A tryptophan next to a proline, in a loop of an N-acetyltransferase from Deinococcus, marked the site addressed by an 86-residue minibinder. The site also included a polar helix and further loops bearing prolines and arginines. All structures and binding outcomes were predicted by computer, not measured.

Target sequence: MPERPAFPETLSTARLSLRVPTAADGPLMAPLINANLPHLRPWMPWAQVPLTAEQQSEHMAQAHDRFLRGEDVMYLIFKEERLIGSSGIHRIDWKVPMGDIGYWIDHTQQGHGYVSEVAAALTELALKPVAAGGLGFARIEIRCDARNDKSAAVARRLGYTQEARLKHNARDPQHPEHLRDTLVFARWP

Starting binder: MSEEMKKKVNKAAEALVEYFKEKGLVDERGYVANDDIIKGLSYLVEKKGFDREELLHVAYRLYNLGMVRDLEDLMYEVYYLAKKSE

In silico complex, binder last:
């Protein structure tokens, strides 16, 4: 198999620092998630119950292990020294190569363009050639619930093409007896 | 999460791990297929009376033990299973 490029451990944007987590980040992440549950529940199936610091420490350790293996990468989002959210490149298929970008931020930090800033940096990392320090992806996606206007707006601002609206593609995280549509946004070199 | 719920969740997750290993359902990377995880979680609902919060925590524990490749996909199914049983 061809050798995979390594993920950078850190990234910087104009205003934000991104870094791969370690287990030590669980006590910071758990309170942030729990303070944001009402804002995450509509979109995130994993955000339906409060989580503990121990659960998040184990999650962060697993994310670090996947980063070391080249399987996918999570980036914690910091404004200066304050943890404000999480992001990453997931569901990577190295045969193409391709993957998708996920993100969320603290609701008190919305409205400043931070999500677009992070998503732009991850898009750049994904599509940049390996020889130039990128991941060399042939394709990068953003997928979101069709009702998630904020996430769709991010993809559109970053020049993604909406390739599809997949009817009844997933369950509504808050009302799982109902199906909902998925928007598929993509970019390529 | 209370200490009592944590013990209940951990005990159930350990039992499921033993079951998955006994049945040869753990692949070479340590993952179990979501369909097989859902079958195990259905047992906890139907036979052990696990409620929604407990079931979601069992699923999250299995993920943290390295047995779940895609937590987001799994949690869509788990939450539906828990809601259906209520």
């Amino acid at each position: 198999m061809p050798e995979r490029p390594a993920f950078p451990e850190t990234l910087s944007t104009a205003r934000l620092s991104l870094r791969v987590p370690t287990a030590a980040d669980g006590p910071l992440m758990a309170p942030l998630i729990n303070a944001n549950l009402p804002h995450l529940r509509p979109w995130m199936p994993w955000a339906q119950v409060p989580l503990t610091a121990e659960q998040q420490s184990e999650h962060m350790a697993q994310a670090h292990d996947r980063f070391l293996r080249g399987e996918d990468v999570m980036y914690l989002i910091f404004k200066e020294e304050r943890l404000i959210g999480s992001s990453g490149i997931h569901r990577i298929d190295w045969k193409v190569p391709m993957g998708d970008i996920g993100y969320w931020i603290d609701h008190t930090q919305q409205g400043h363009g931070y999500v677009s800033e992070v998503a732009a940096a991850l898009t750049e990392l994904a599509l940049k050639p390996v020889a130039a320090g990128g991941l060399g992806f042939a394709r990068i996606e953003i997928r979101c619930d069709a009702r998630n206007d904020k996430s769709a707006a991010v993809a559109r601002r970053l020049g993604y093409t909406q390739e599809a609206r997949l009817k009844h593609n997933a369950r509504d995280p808050q009302h799982p007896e109902h199906l909902r549509d998925t928007l598929v946004f993509a970019r390529w070199p | 999460m209370s200490e009592e719920m944590k013990k209940k969740v951990n005990k159930a997750a350990e039992a499921l791990v033993e079951y998955f290993k006994e049945k040869g359902l753990v692949d070479e990377r340590g993952y179990v297929a979501n369909d097989d995880i859902i079958k195990g979680l259905s047992y906890l609902v139907e036979k052990k009376g696990f409620d929604r919060e407990e079931l979601l925590h069992v699923a999250y524990r299995l993920y943290n033990l390295g047995m779940v490749r895609d937590l987001e996909d799994l949690m869509y199914e788990v939450y539906y299973l828990a809601k259906k049983s209520e």

Each mutant was made from, and compared with, the best binder so far, called the template.

## Mutant 1

H to Q at position 57 replaced a histidine hydrogen-bonded to target Q55. Predicted affinity fell sharply. The mutant could not be placed reliably, so contacts offered no explanation.

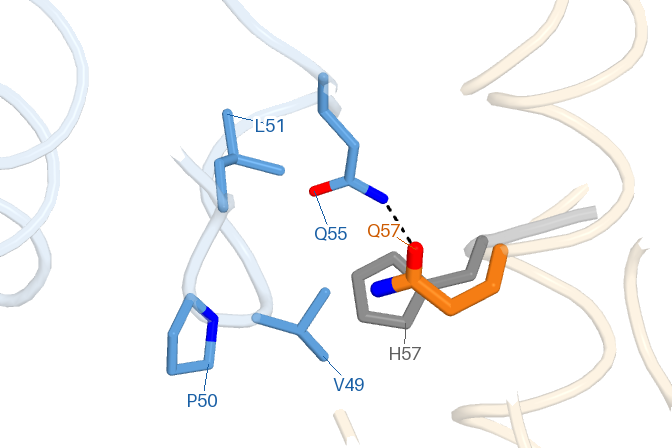
H to Q at position 57, with the old side chain gray, the new orange, and target V49, P50, L51 and Q55 blue. In every panel, a dashed line is a polar contact in that particular model; the discussion ignores those that don't recur across predictions.

## Mutant 2

R to F at position 69 altered a loop residue whose backbone hydrogen-bonded to target R66. The mutant ranked worse. Its binding geometry was uncertain, leaving the cause open.

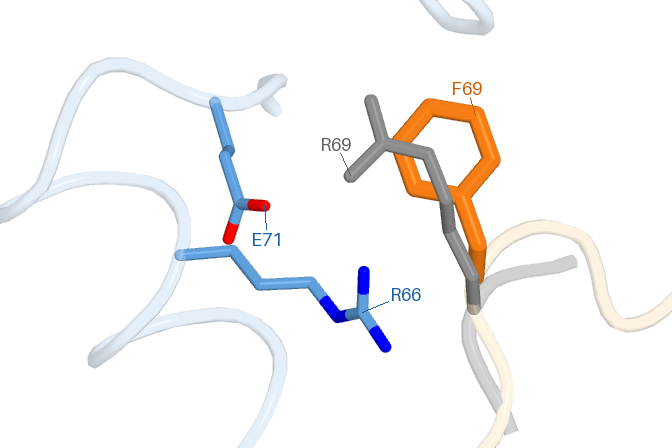
R to F at position 69, with target R66 and E71.

## Mutant 3

Y to R at position 63 removed a helix 3 ring that lay against target H59 and hydrogen-bonded to it. Predicted affinity held steady. The arginine sat near target R66, and a new salt bridge from binder E77 to target R171 may have offset that repulsion.

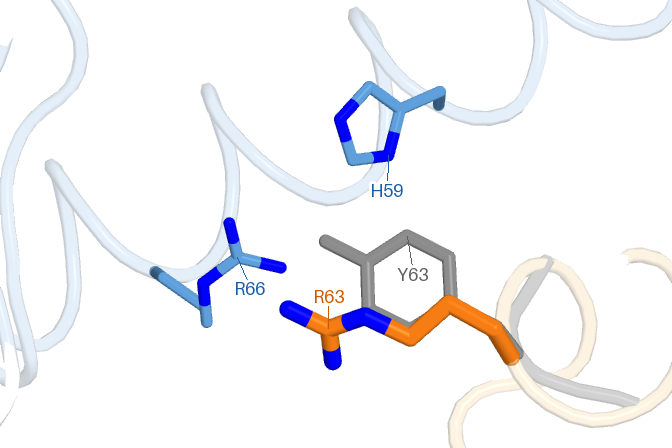
Y to R at position 63, with target H59 and R66.

## Mutant 4

Y to F at position 63 took only the hydroxyl from the tyrosine contacting target H59. Predicted affinity rose markedly, and this became the template. F63 rested against target H59 and Q62, and its backbone took over binder N64's hydrogen bond to Q62. A nonpolar ring probably settled better against this helix.

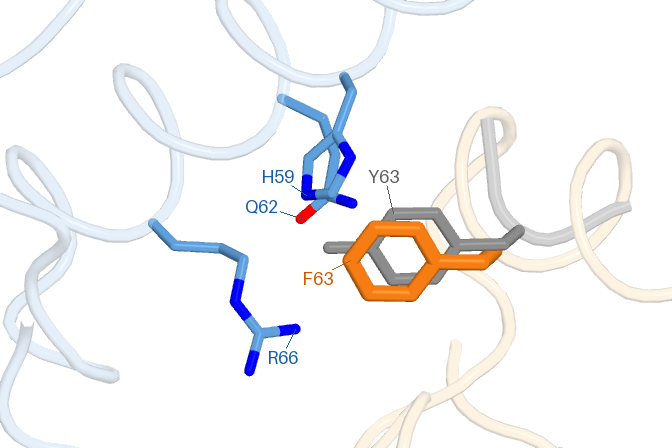
Y to F at position 63, with target H59, Q62 and R66.

## Mutant 5

R to K at position 61 accompanied E to Q at position 72. The arginine had formed a salt bridge with target E58, and the glutamate had touched target P45. The pair ranked better and was carried forward. Both contacts persisted, while binder R69 gained a hydrogen bond to target I92's backbone and binder L71 met target W46. Neither change could be credited alone.

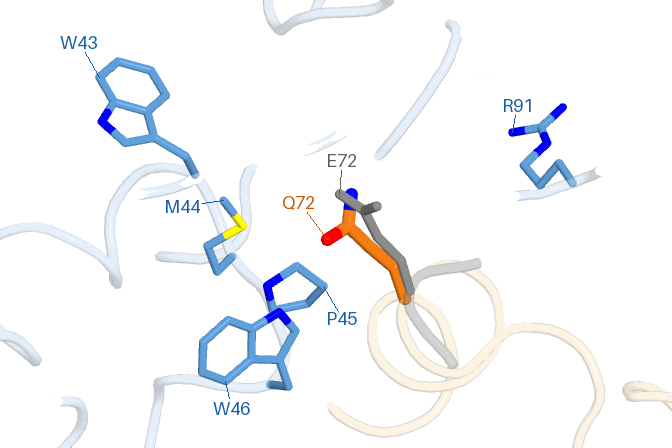
E to Q at position 72, with target P45, W46 and R91.

## Mutant 6

Y to I at position 31 replaced a loop tyrosine that hydrogen-bonded to target R66 and E71 and leaned on the latter. Predicted affinity decreased greatly. Isoleucine found no lasting partner, and binder R29 and R69 lost their salt bridges to target E71, suggesting that the tyrosine organized this polar network.

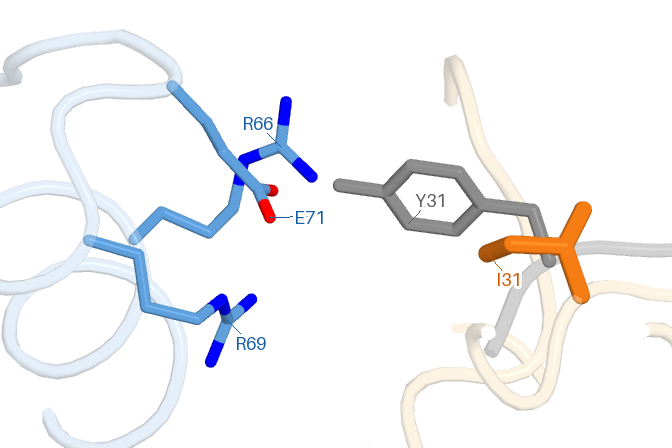
Y to I at position 31, with target R66, R69 and E71.

## Mutant 7

N to Q at position 64 lengthened an amide side chain hydrogen-bonded to the backbone of target Q55 and H59. This mutant ranked far worse. No dependable complex emerged, so a poor fit of the longer amide remained conjecture.

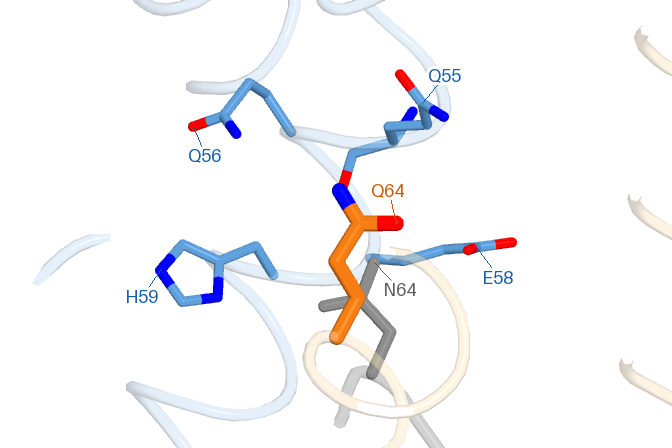
N to Q at position 64, with target Q55, E58 and H59.

## Mutant 8

Y to L at position 79 exchanged a helix 4 ring lying against target Q48, P173 and P176. A large increase in predicted affinity made this the template. Leucine kept those partners and added target P45, while binder K83 reached target E177. The branched side chain likely fitted better between the proline-bearing loops.

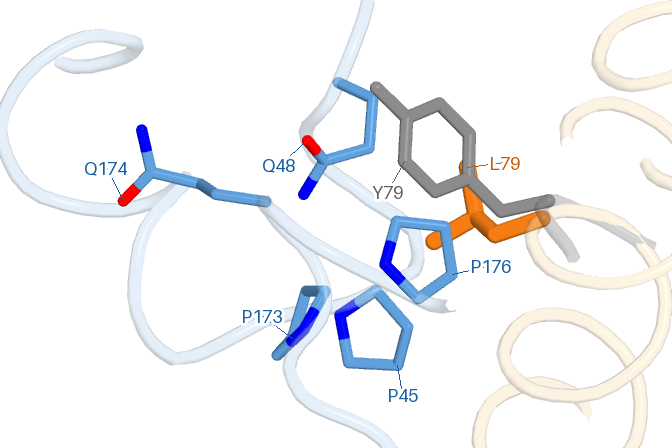
Y to L at position 79, with target P45, Q48, P173 and P176.

## Mutant 9

E to K at position 3 reversed a helix 1 charge that had no stable target partner. The ranking was essentially unchanged. Lysine also stayed out of contact, which probably explained the indifference.

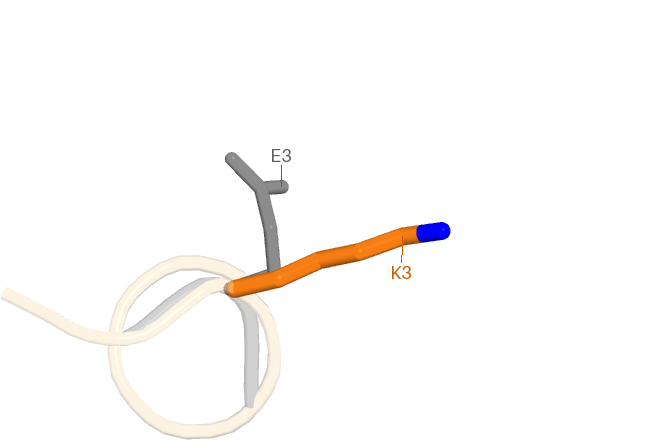
E to K at position 3, with no target residue close enough to draw.

## Mutant 10

D to Y at position 70 removed a loop carboxylate paired with target R91. Predicted affinity stayed level. The ring lay against the same arginine, perhaps compensating for the lost salt bridge.

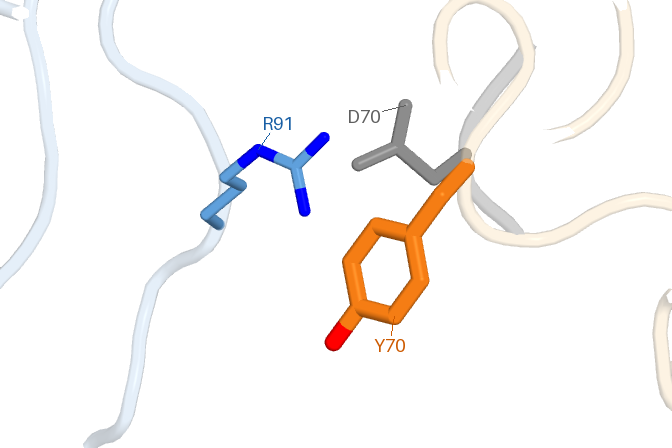
D to Y at position 70, with target R91.

## Mutant 11

L to Y at position 56 enlarged a helix 3 residue that only grazed target Q48 and V49. The mutant ranked about even with the template. Tyrosine contacted target W46, V49 and L51 and hydrogen-bonded to the W46 backbone, while binder Y60 lost touch with target Q55. Why the added contacts brought no benefit was unclear.

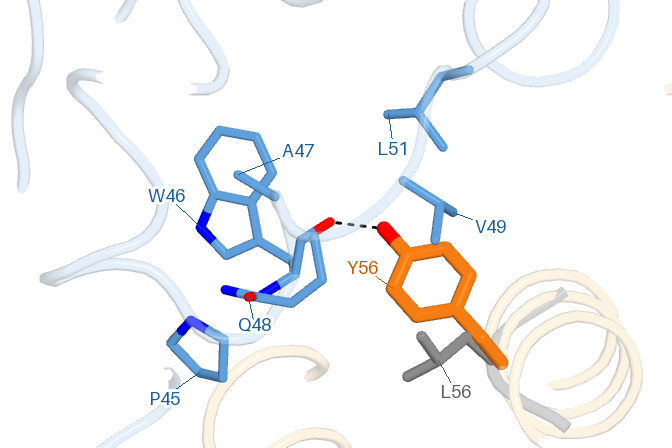
L to Y at position 56, with target W46, V49 and L51.

## Mutant 12

N to E at position 64 was combined with Y to W at position 80. The asparagine had hydrogen-bonded to target E58 and the nearby backbone, and the tyrosine had touched target R171 and P176. Predicted affinity fell steeply. Binder E64 lost those hydrogen bonds, whereas W80 kept its partners and added target E177. A carboxylate beside target E58 may have been unfavorable, but the changes were not separated.

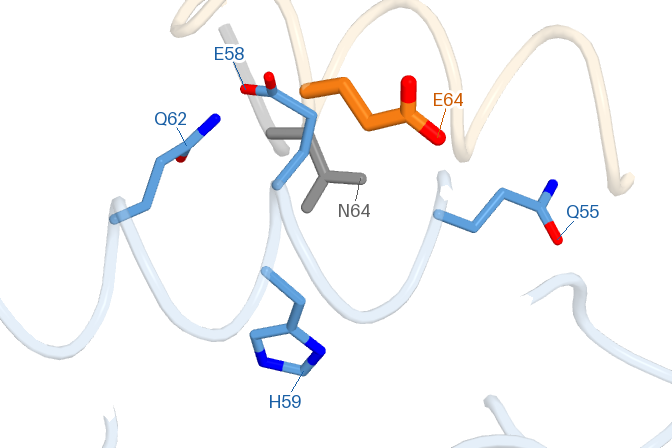
N to E at position 64, with target Q55, E58 and Q62.

## Mutant 13

Y to F at position 60 altered a residue that touched target L51, Q55 and H59 and hydrogen-bonded to Q56 and H59. There was no appreciable shift in predicted affinity. Phenylalanine lay against target W46 and L51, apparently trading polar bonds for nonpolar contact.

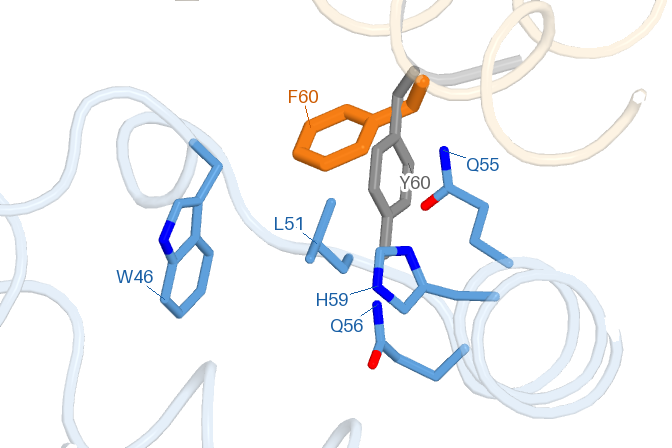
Y to F at position 60, with target W46, L51, Q56 and H59.

## Mutant 14

N to Y at position 64 and D to Q at position 73 replaced, respectively, the amide bonded to the target helix and a salt-bridge partner of target R91. The pair ranked much like the template. Binder Y64 covered target Q55, E58 and H59, while binder Q73 made no persistent contact. Ring packing may have substituted for the amide's bonds, although neither change was tested alone.

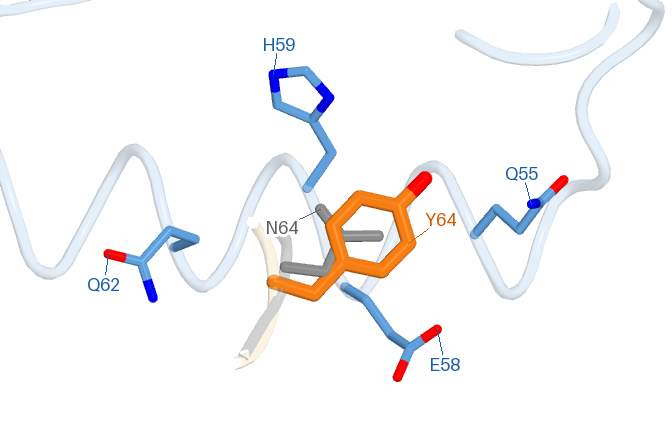
N to Y at position 64, with target Q55, E58 and H59.

## Mutant 15

K to Y at position 61 came with L to Y at position 79. The lysine had paired with target E58, and the leucine had sat among target P45, Q48, P173 and P176. A large decrease in predicted affinity followed, and no trustworthy arrangement was obtained. Given mutant 8, restoring Y79 probably contributed; the share of Y61 was unknown.

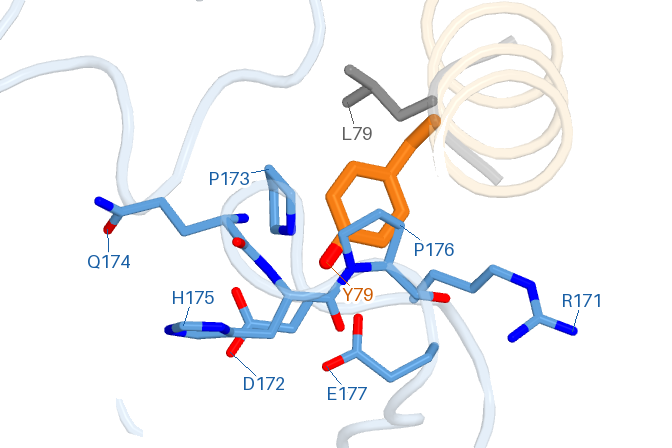
L to Y at position 79, overlaid on the template's pose, with target P173, Q174 and P176.

## What the predictions favored

Mutant 8 was the best design and ranked far better than the start. It carried R to K at position 61, Y to F at 63, E to Q at 72 and Y to L at 79.

Final binder: MSEEMKKKVNKAAEALVEYFKEKGLVDERGYVANDDIIKGLSYLVEKKGFDREELLHVAYKLFNLGMVRDLQDLMYEVLYLAKKSE

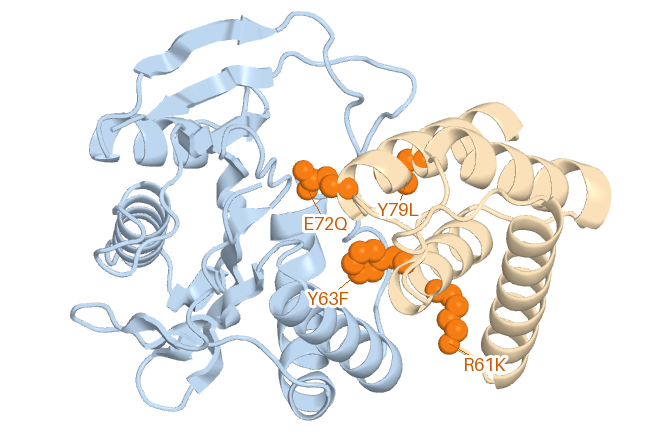
The final complex, with the target pale blue, the binder pale orange and side chains differing from the start as orange spheres.

The predictions most clearly favored nonpolar side chains at two binder positions: phenylalanine at 63, against target H59 and Q62, and leucine at 79, among the target's prolines. Binder L71, M75, Y76 and Y80 extended the packing over target W46 and those prolines. Along the target's polar helix and adjoining loop, the preferred binder residues were hydrogen-bonding Y31, H57 and N64. Binder K61, opposite target E58, and Q72, against target P45, were favored as a pair.

Binder positions 3, 56, 60 and 70 tolerated the changes tried, without predicted gain, as did tyrosine at 64 alongside Q73. The predictions argued against isoleucine at 31, glutamine at 57 or 64, phenylalanine at 69, tyrosine at 79, and glutamate at 64 combined with tryptophan at 80.